Biochemist: The target is a DUF4232 domain-containing protein from an unclassified Streptomyces: MRANRTRTMKTLAVATLAAGAVTLGGGITSASATTGKAAAVTCTPENTKVTVGKVSRPINHLLLEAKNTGTRACNAYFAPRLKFDNGQAFAKVWKESRPQAVVTLAPGKSAYASVLLQGEGTKAHEARTLTVHFMSSTNGSTGTTPVQVTLPKSTYTDSAIGNSYWQDTAADALVW

The starting binder is: QLSREFYLMLKRFRAFLAERGLPAEVSYDQLGLMEAFAVANGYGLVAELLKKRLERMQRLEERRRRQ

The two are predicted to dock like this:
Amino acid sequence: MRANRTRTMKTLAVATLAAGAVTLGGGITSASATTGKAAAVTCTPENTKVTVGKVSRPINHLLLEAKNTGTRACNAYFAPRLKFDNGQAFAKVWKESRPQAVVTLAPGKSAYASVLLQGEGTKAHEARTLTVHFMSSTNGSTGTTPVQVTLPKSTYTDSAIGNSYWQDTAADALVW
Amino acid sequence: QLSREFYLMLKRFRAFLAERGLPAEVSYDQLGLMEAFAVANGYGLVAELLKKRLERMQRLEERRRRQ
Repeated sequence: MRANRTRTMKTLAVATLAAGAVTLGGGITSASATTGKAAAVTCTPENTKVTVGKVSRPINHLLLEAKNTGTRACNAYFAPRLKFDNGQAFAKVWKESRPQAVVTLAPGKSAYASVLLQGEGTKAHEARTLTVHFMSSTNGSTGTTPVQVTLPKSTYTDSAIGNSYWQDTAADALVW
Repeated sequence: QLSREFYLMLKRFRAFLAERGLPAEVSYDQLGLMEAFAVANGYGLVAELLKKRLERMQRLEERRRRQ
């Protein structure tokens, strides 16, 4: 339930305030901030382009990217839920990677998640595709068809597969 | 609680880098420095998390080298 990062009555401005009040973050950017901008939508396969690629460090990881291809800002809620090939199990999501705020993507911007392919698990085997599920604001289904992407050649997974929450930058994602 | 502590530490670490003219975007290669920063500034839960991540990666690198 993340309705509000604190709130309800914003800010900006005139109420009183003594003060700086503008506590709501709003004080700085703007006073003006809530003046009729279109609300962000949920990021889904229909308004993003999802890609995945190997990284040299950390080893055994992929970097997953979702780029907002729409004309409105979109929220990349929580973590992607990932399945390899036709597997039935989702990769483990690392709760520690939860960012302080929802990652909101202006048009053209990207969210990132790291994906551990092999840890110290068992039954390593080659994987060829990754299916990516976006989550709603309540961490449930968006009702959209998940997107399938082709994995780089020679991608192997074991039972320790896992992934981070969405992050604002690739560097923040790859800490995980 | 841990995720909040992590992102608070990360914000301060980035400020530390910026004050010294270093790139504020932290790469994986800086995780050791980040762990030391977390220790020095009292972020003990975060320091433990980073230590475990670094140790795991060391073990995986060692296994790769032996193959």

Structural biologist: Every structure and effect discussed here is predicted, and none comes from measurement.

Biochemist: What do the binder edits S3Q, R53S and M57L do?

Structural biologist: They are predicted to impair binding severely. Originally, S3 in helix 1 touches target R98. In helix 3, R53 lies against target W94 and W176, hydrogen-bonding to the latter's backbone, while M57 meets target I59 and H61. Serine may lack arginine's reach, but this design cannot be placed reliably, so the cause is unclear.

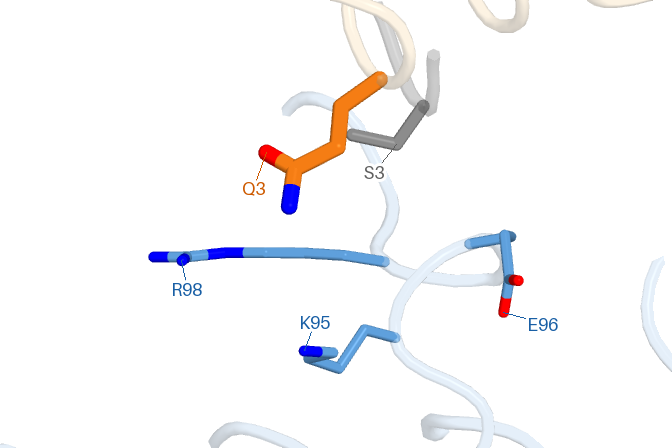
S3Q overlaid on the earlier pose near target E96 and R98, with the old side chain gray, the new orange and target residues blue. Only one of the repeated predictions is pictured each time, with dashes for its possible hydrogen bonds; the description keeps to bonds found in a majority of the models.

Biochemist: And S3A with E61Q?

Structural biologist: That is a large predicted loss. The edits remove a hydroxyl beside target R98 and a helix 3 charge beside target I59. No dependable arrangement emerges to show which matters, and the starting design remains the incumbent.

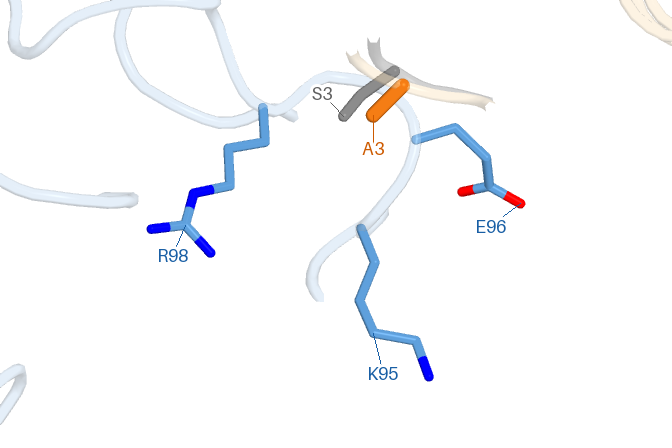
S3A overlaid on the earlier pose near target K95, E96 and R98.

Biochemist: What about Y28Q and M57E?

Structural biologist: The pair is predicted to improve binding and carries forward. In the binder's loop, Y28 rests on target R57 and P58; glutamine keeps the former and hydrogen-bonds to the backbone of target L174. Binder E57 trades target H61 for P58 and adds a bond to the target's I59 backbone. Satisfying exposed backbone groups plausibly helps, though neither edit is isolated.

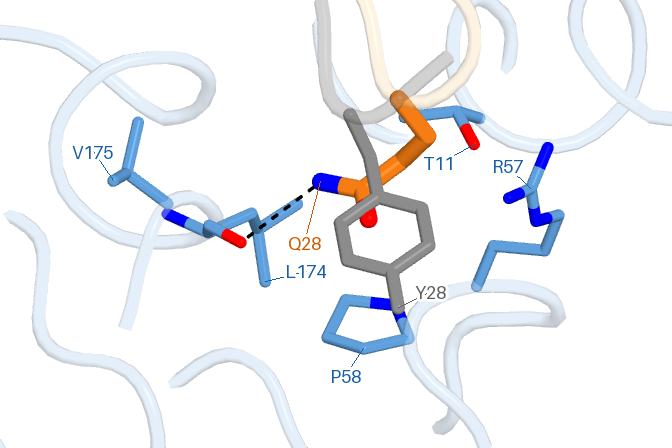
Y28Q near target R57, P58 and L174, with the old binder overlaid on the new pose.

Biochemist: How does S3H fare alone?

Structural biologist: It is inferior to the new incumbent by the score. Histidine still touches target E96 and R98, but binder Y7 loses contact with target P99 and its hydrogen bonds to target Q167 and the S97 backbone. The bulkier ring may nudge helix 1 aside.

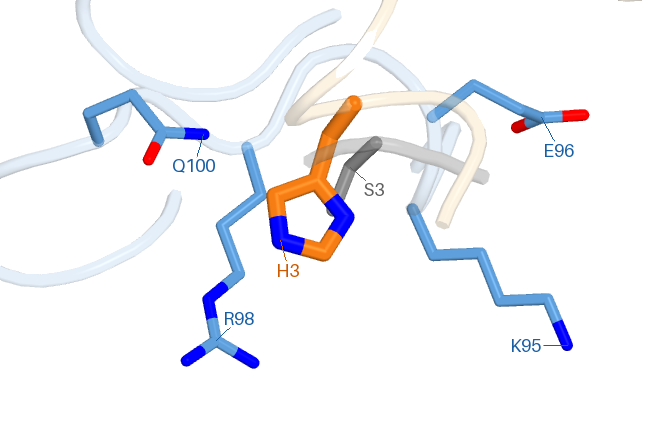
S3H beside target E96, R98 and Q100.

Biochemist: Suppose the design has L10R, L49Y and L60H.

Structural biologist: That is predicted to be harmful. In helix 1, R10 turns a marginal contact with target D172 into a salt bridge. In helix 3, however, Y49 keeps target W176 while losing E96, and H60 exchanges target G119 for a hydrogen bond to N60. Binder S3 and Y7 also lose contacts, so the new polar bonds may not cover the cost.

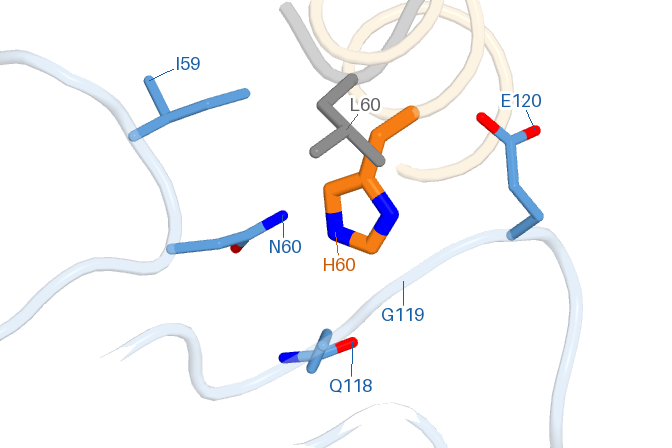
L60H beside target I59, N60 and G119.

Biochemist: What happens with Q28F, M34S and R65Q?

Structural biologist: The design is far inferior by the score. Phenylalanine cannot supply Q28's side-chain hydrogen bond to target L174, and serine shortens a helix 2 residue that grazes target V175. Binder R65, in helix 3, has no lasting partner to lose. The new complex is too uncertain to assign blame.

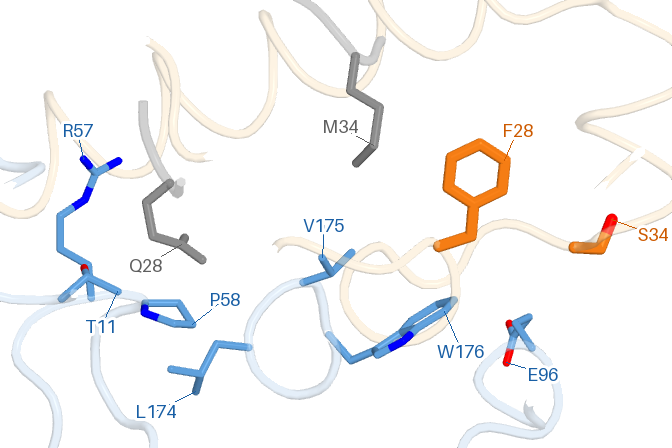
Q28F and M34S overlaid on the earlier pose near target R57, L174 and V175.

Biochemist: And L31I with L60H?

Structural biologist: They are predicted to be very harmful. Isoleucine, branching nearer the backbone, loosens helix 2's contact with target V175. H60 keeps target I59 and bonds to N60 and the G119 backbone, but binder E61 leaves target I59. Both designs containing L60H lose, hinting that leucine suits this spot, although other edits accompany it each time.

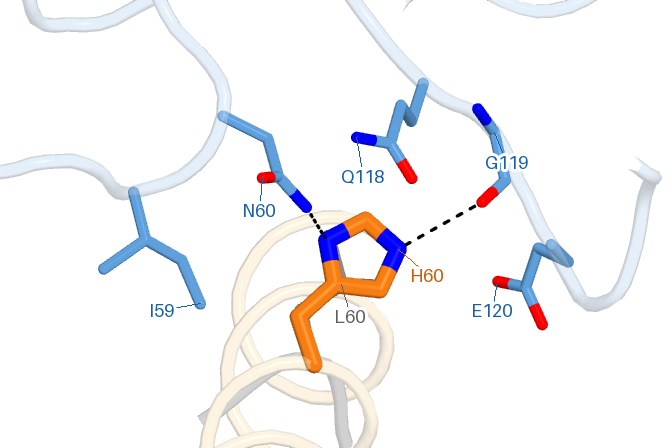
L60H with target I59, N60, G119 and E120.

Biochemist: What about F6M, L10R and E57Q?

Structural biologist: They give a predicted gain and become part of the incumbent. In helix 1, M6 touches target V175 and W176 more lightly than phenylalanine, while R10 pairs with target D172. Q57 preserves glutamate's contacts with target P58 and I59 without the charge. Salt bridges also appear from binder R53 to target E96 and binder E61 to target R57. Better charge pairing may outweigh contacts lost along helix 1, but the credit is shared.

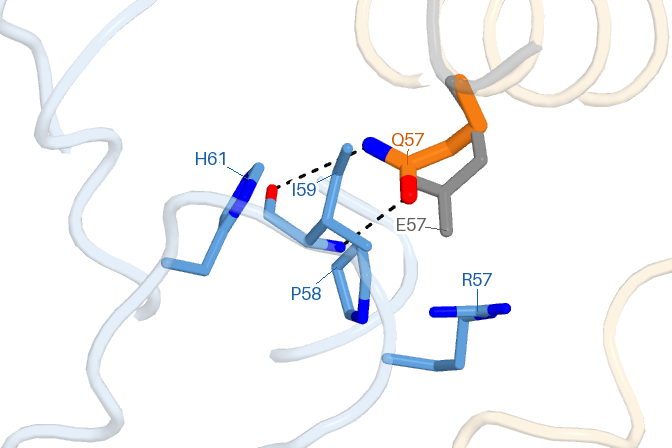
E57Q beside target R57, P58 and I59.

Biochemist: What does L49Y do by itself?

Structural biologist: It is predicted to be helpful, and it stays. Both residues lie against target W176, but tyrosine offers a broad aromatic face. Binder L2 now reaches target E96 and W176, and M6 settles against target V175. This cluster apparently compensates for losses, including binder L31's contact with V175 and R53's salt bridge. An edit from a losing combination can thus help in another setting.

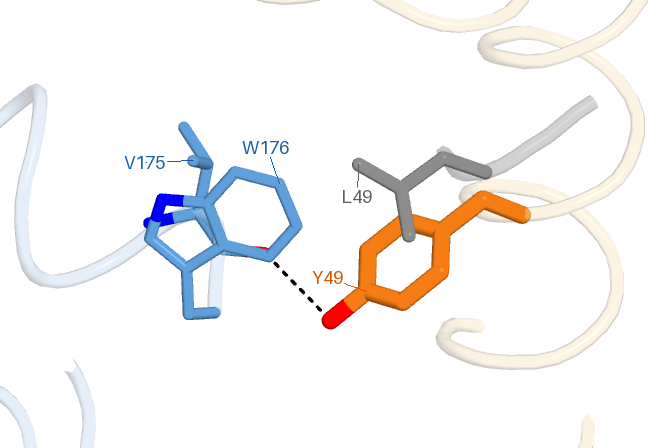
L49Y beside target V175 and W176.

Biochemist: How about R56K with R59S?

Structural biologist: The result is a predicted loss. From helix 3, R56 skims target E120 and R59 forms a salt bridge with it. Neither replacement holds a contact, so leaving that acid unpaired is a likely cost.

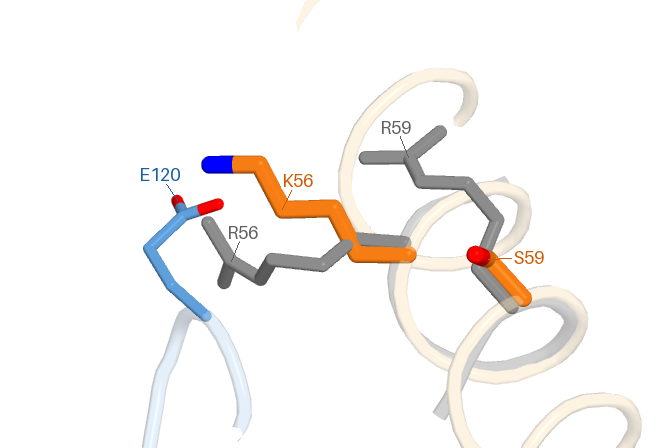
R56K and R59S near target E120.

Biochemist: And M34Y, R53S and Q57V?

Structural biologist: These are predicted to impair binding greatly. In the incumbent, M34 meets target V175, Q57 meets target P58 and I59, and R53 hydrogen-bonds to the target backbone at L174, V175 and W176. Serine probably cannot span that network. Neither design containing R53S has a trustworthy placement, though neither isolates the edit.

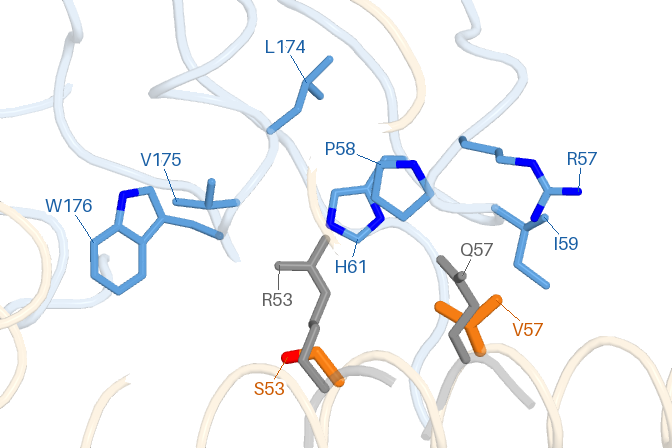
R53S and Q57V near target P58, I59, L174, V175 and W176.

Biochemist: What does Q57R do alone?

Structural biologist: It is predicted to be harmful. The arginine gives up glutamine's hold on target P58 and I59, and binder L60 and R64 also come away from I59. Its length, or repulsion from the target's own R57, may unsettle helix 3.

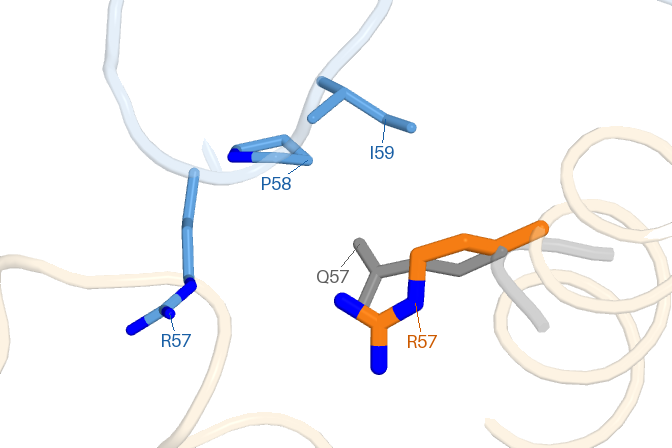
Q57R near target R57, P58 and I59.

Biochemist: What comes of S3E, R4L and E61Q?

Structural biologist: A large predicted loss. In helix 1, glancing contacts become firmer: E3 forms a salt bridge with target R98, and L4 leans on target Q100. But neutral Q61 loses the salt bridge to target R57, which also parts from binder Q28. That may outweigh the additions, though the edits cannot be separated.

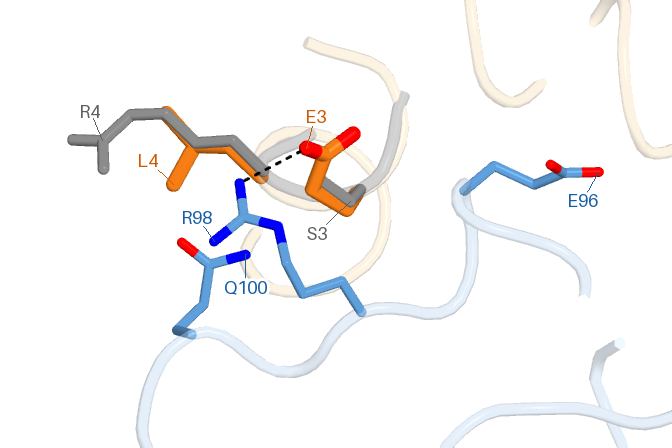
S3E and R4L near target E96, R98 and Q100.

Biochemist: And L2I, R4E and R64H?

Structural biologist: That design is inferior by the score. Early in helix 1, I2 retains target E96 but misses W176, while E4 sits more closely against target Q100. Late in helix 3, H64 loses arginine's contact with target I59 and hydrogen bond to N60. Reduced reach at both ends may be responsible.

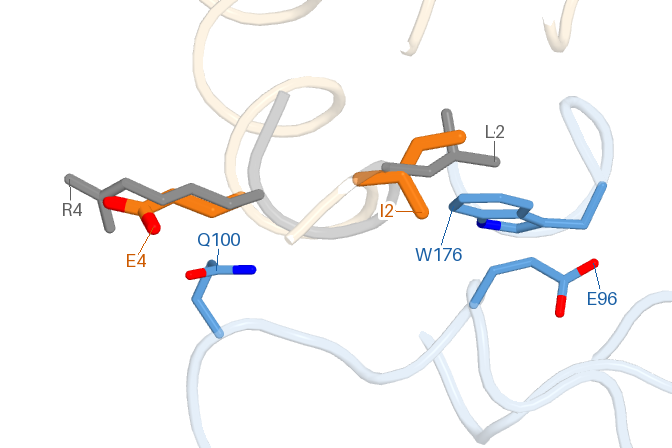
L2I and R4E near target E96, Q100 and W176.

Biochemist: How do Q1Y and R10K fare?

Structural biologist: They are predicted to be strongly harmful. The binder's first residue has no stable target contact either way. K10 keeps the salt bridge to target D172 but loses arginine's contacts with target A171 and V175, suggesting that charge alone is insufficient here.

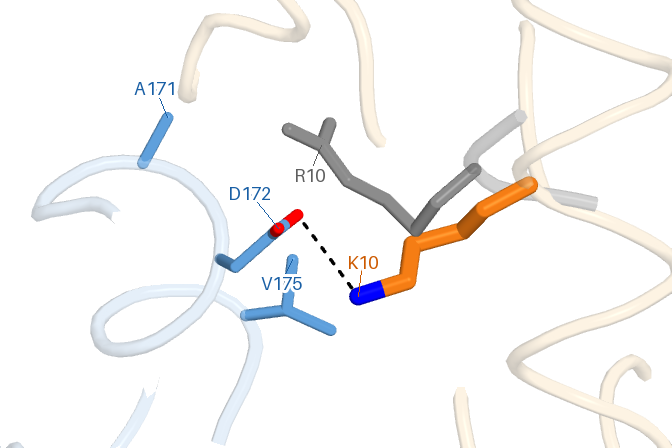
R10K beside target A171, D172 and V175.

Biochemist: What about L2F, Y7N and Y49W?

Structural biologist: Together they are predicted to impair binding. F2 keeps leucine's partners, N7 keeps target Q100 and bonds to the target's R98 backbone, and W49 touches target V175 as well as W176. Meanwhile, binder M6 and R10 lose V175, so the larger rings may displace useful neighbours.

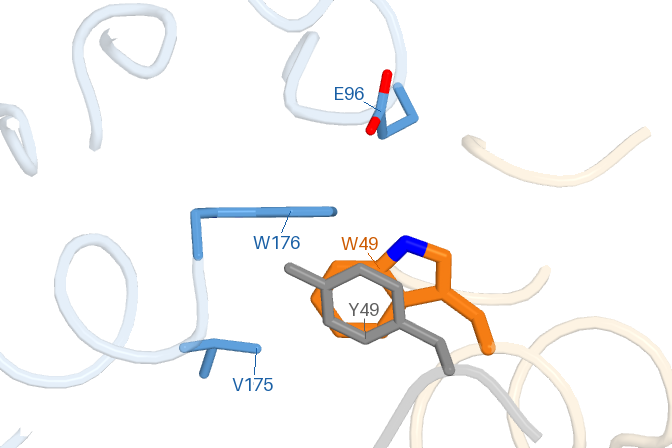
Y49W near target E96, V175 and W176.

Biochemist: Which design is best overall?

Structural biologist: The one carrying F6M, L10R, Y28Q, L49Y and M57Q, the last by way of glutamate. It is far superior to the start by the score, with a confidently predicted interface: QLSREMYLMRKRFRAFLAERGLPAEVSQDQLGLMEAFAVANGYGLVAEYLKKRLERQQRLEERRRRQ

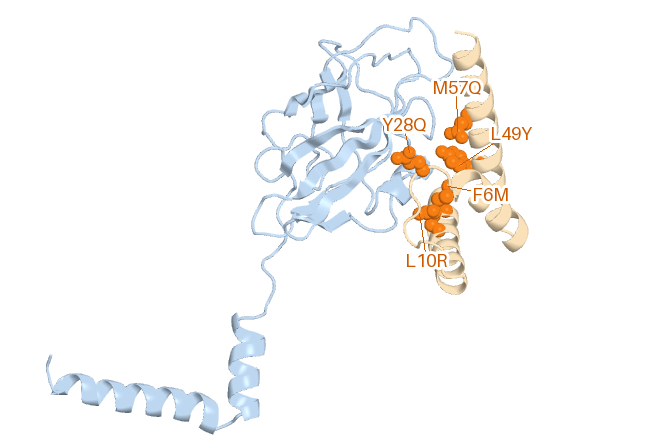
The final complex, with the target pale blue, the binder pale orange and side chains that differ from the start as orange spheres.

Biochemist: So what does this target want from a binder?

Structural biologist: The predictions favor hydrophobic cover for target V175 and W176, supplied by binder L2, M6, M34 and aromatic Y49. Around it they favor arginines: binder R10 and R14 pair with target D172, R59 pairs with target E120, and R53 reaches the target backbone from L174 to W176.

Along the target's loop, R57 takes acidic binder D29 and E61 plus polar Q28, while I59 is covered by binder Q57, L60, E61 and R64. Binder Y7 rests on target Q100.

The predictions disfavor histidine at binder position 3 and arginine at 57, the clearest warnings because each edit appears alone. Less certainly, they argue against shortening the interface arginines, neutralizing E61, putting histidine at 60 or crowding target W176 with larger rings. Throughout, they favor weighing each new contact against what its neighbours lose.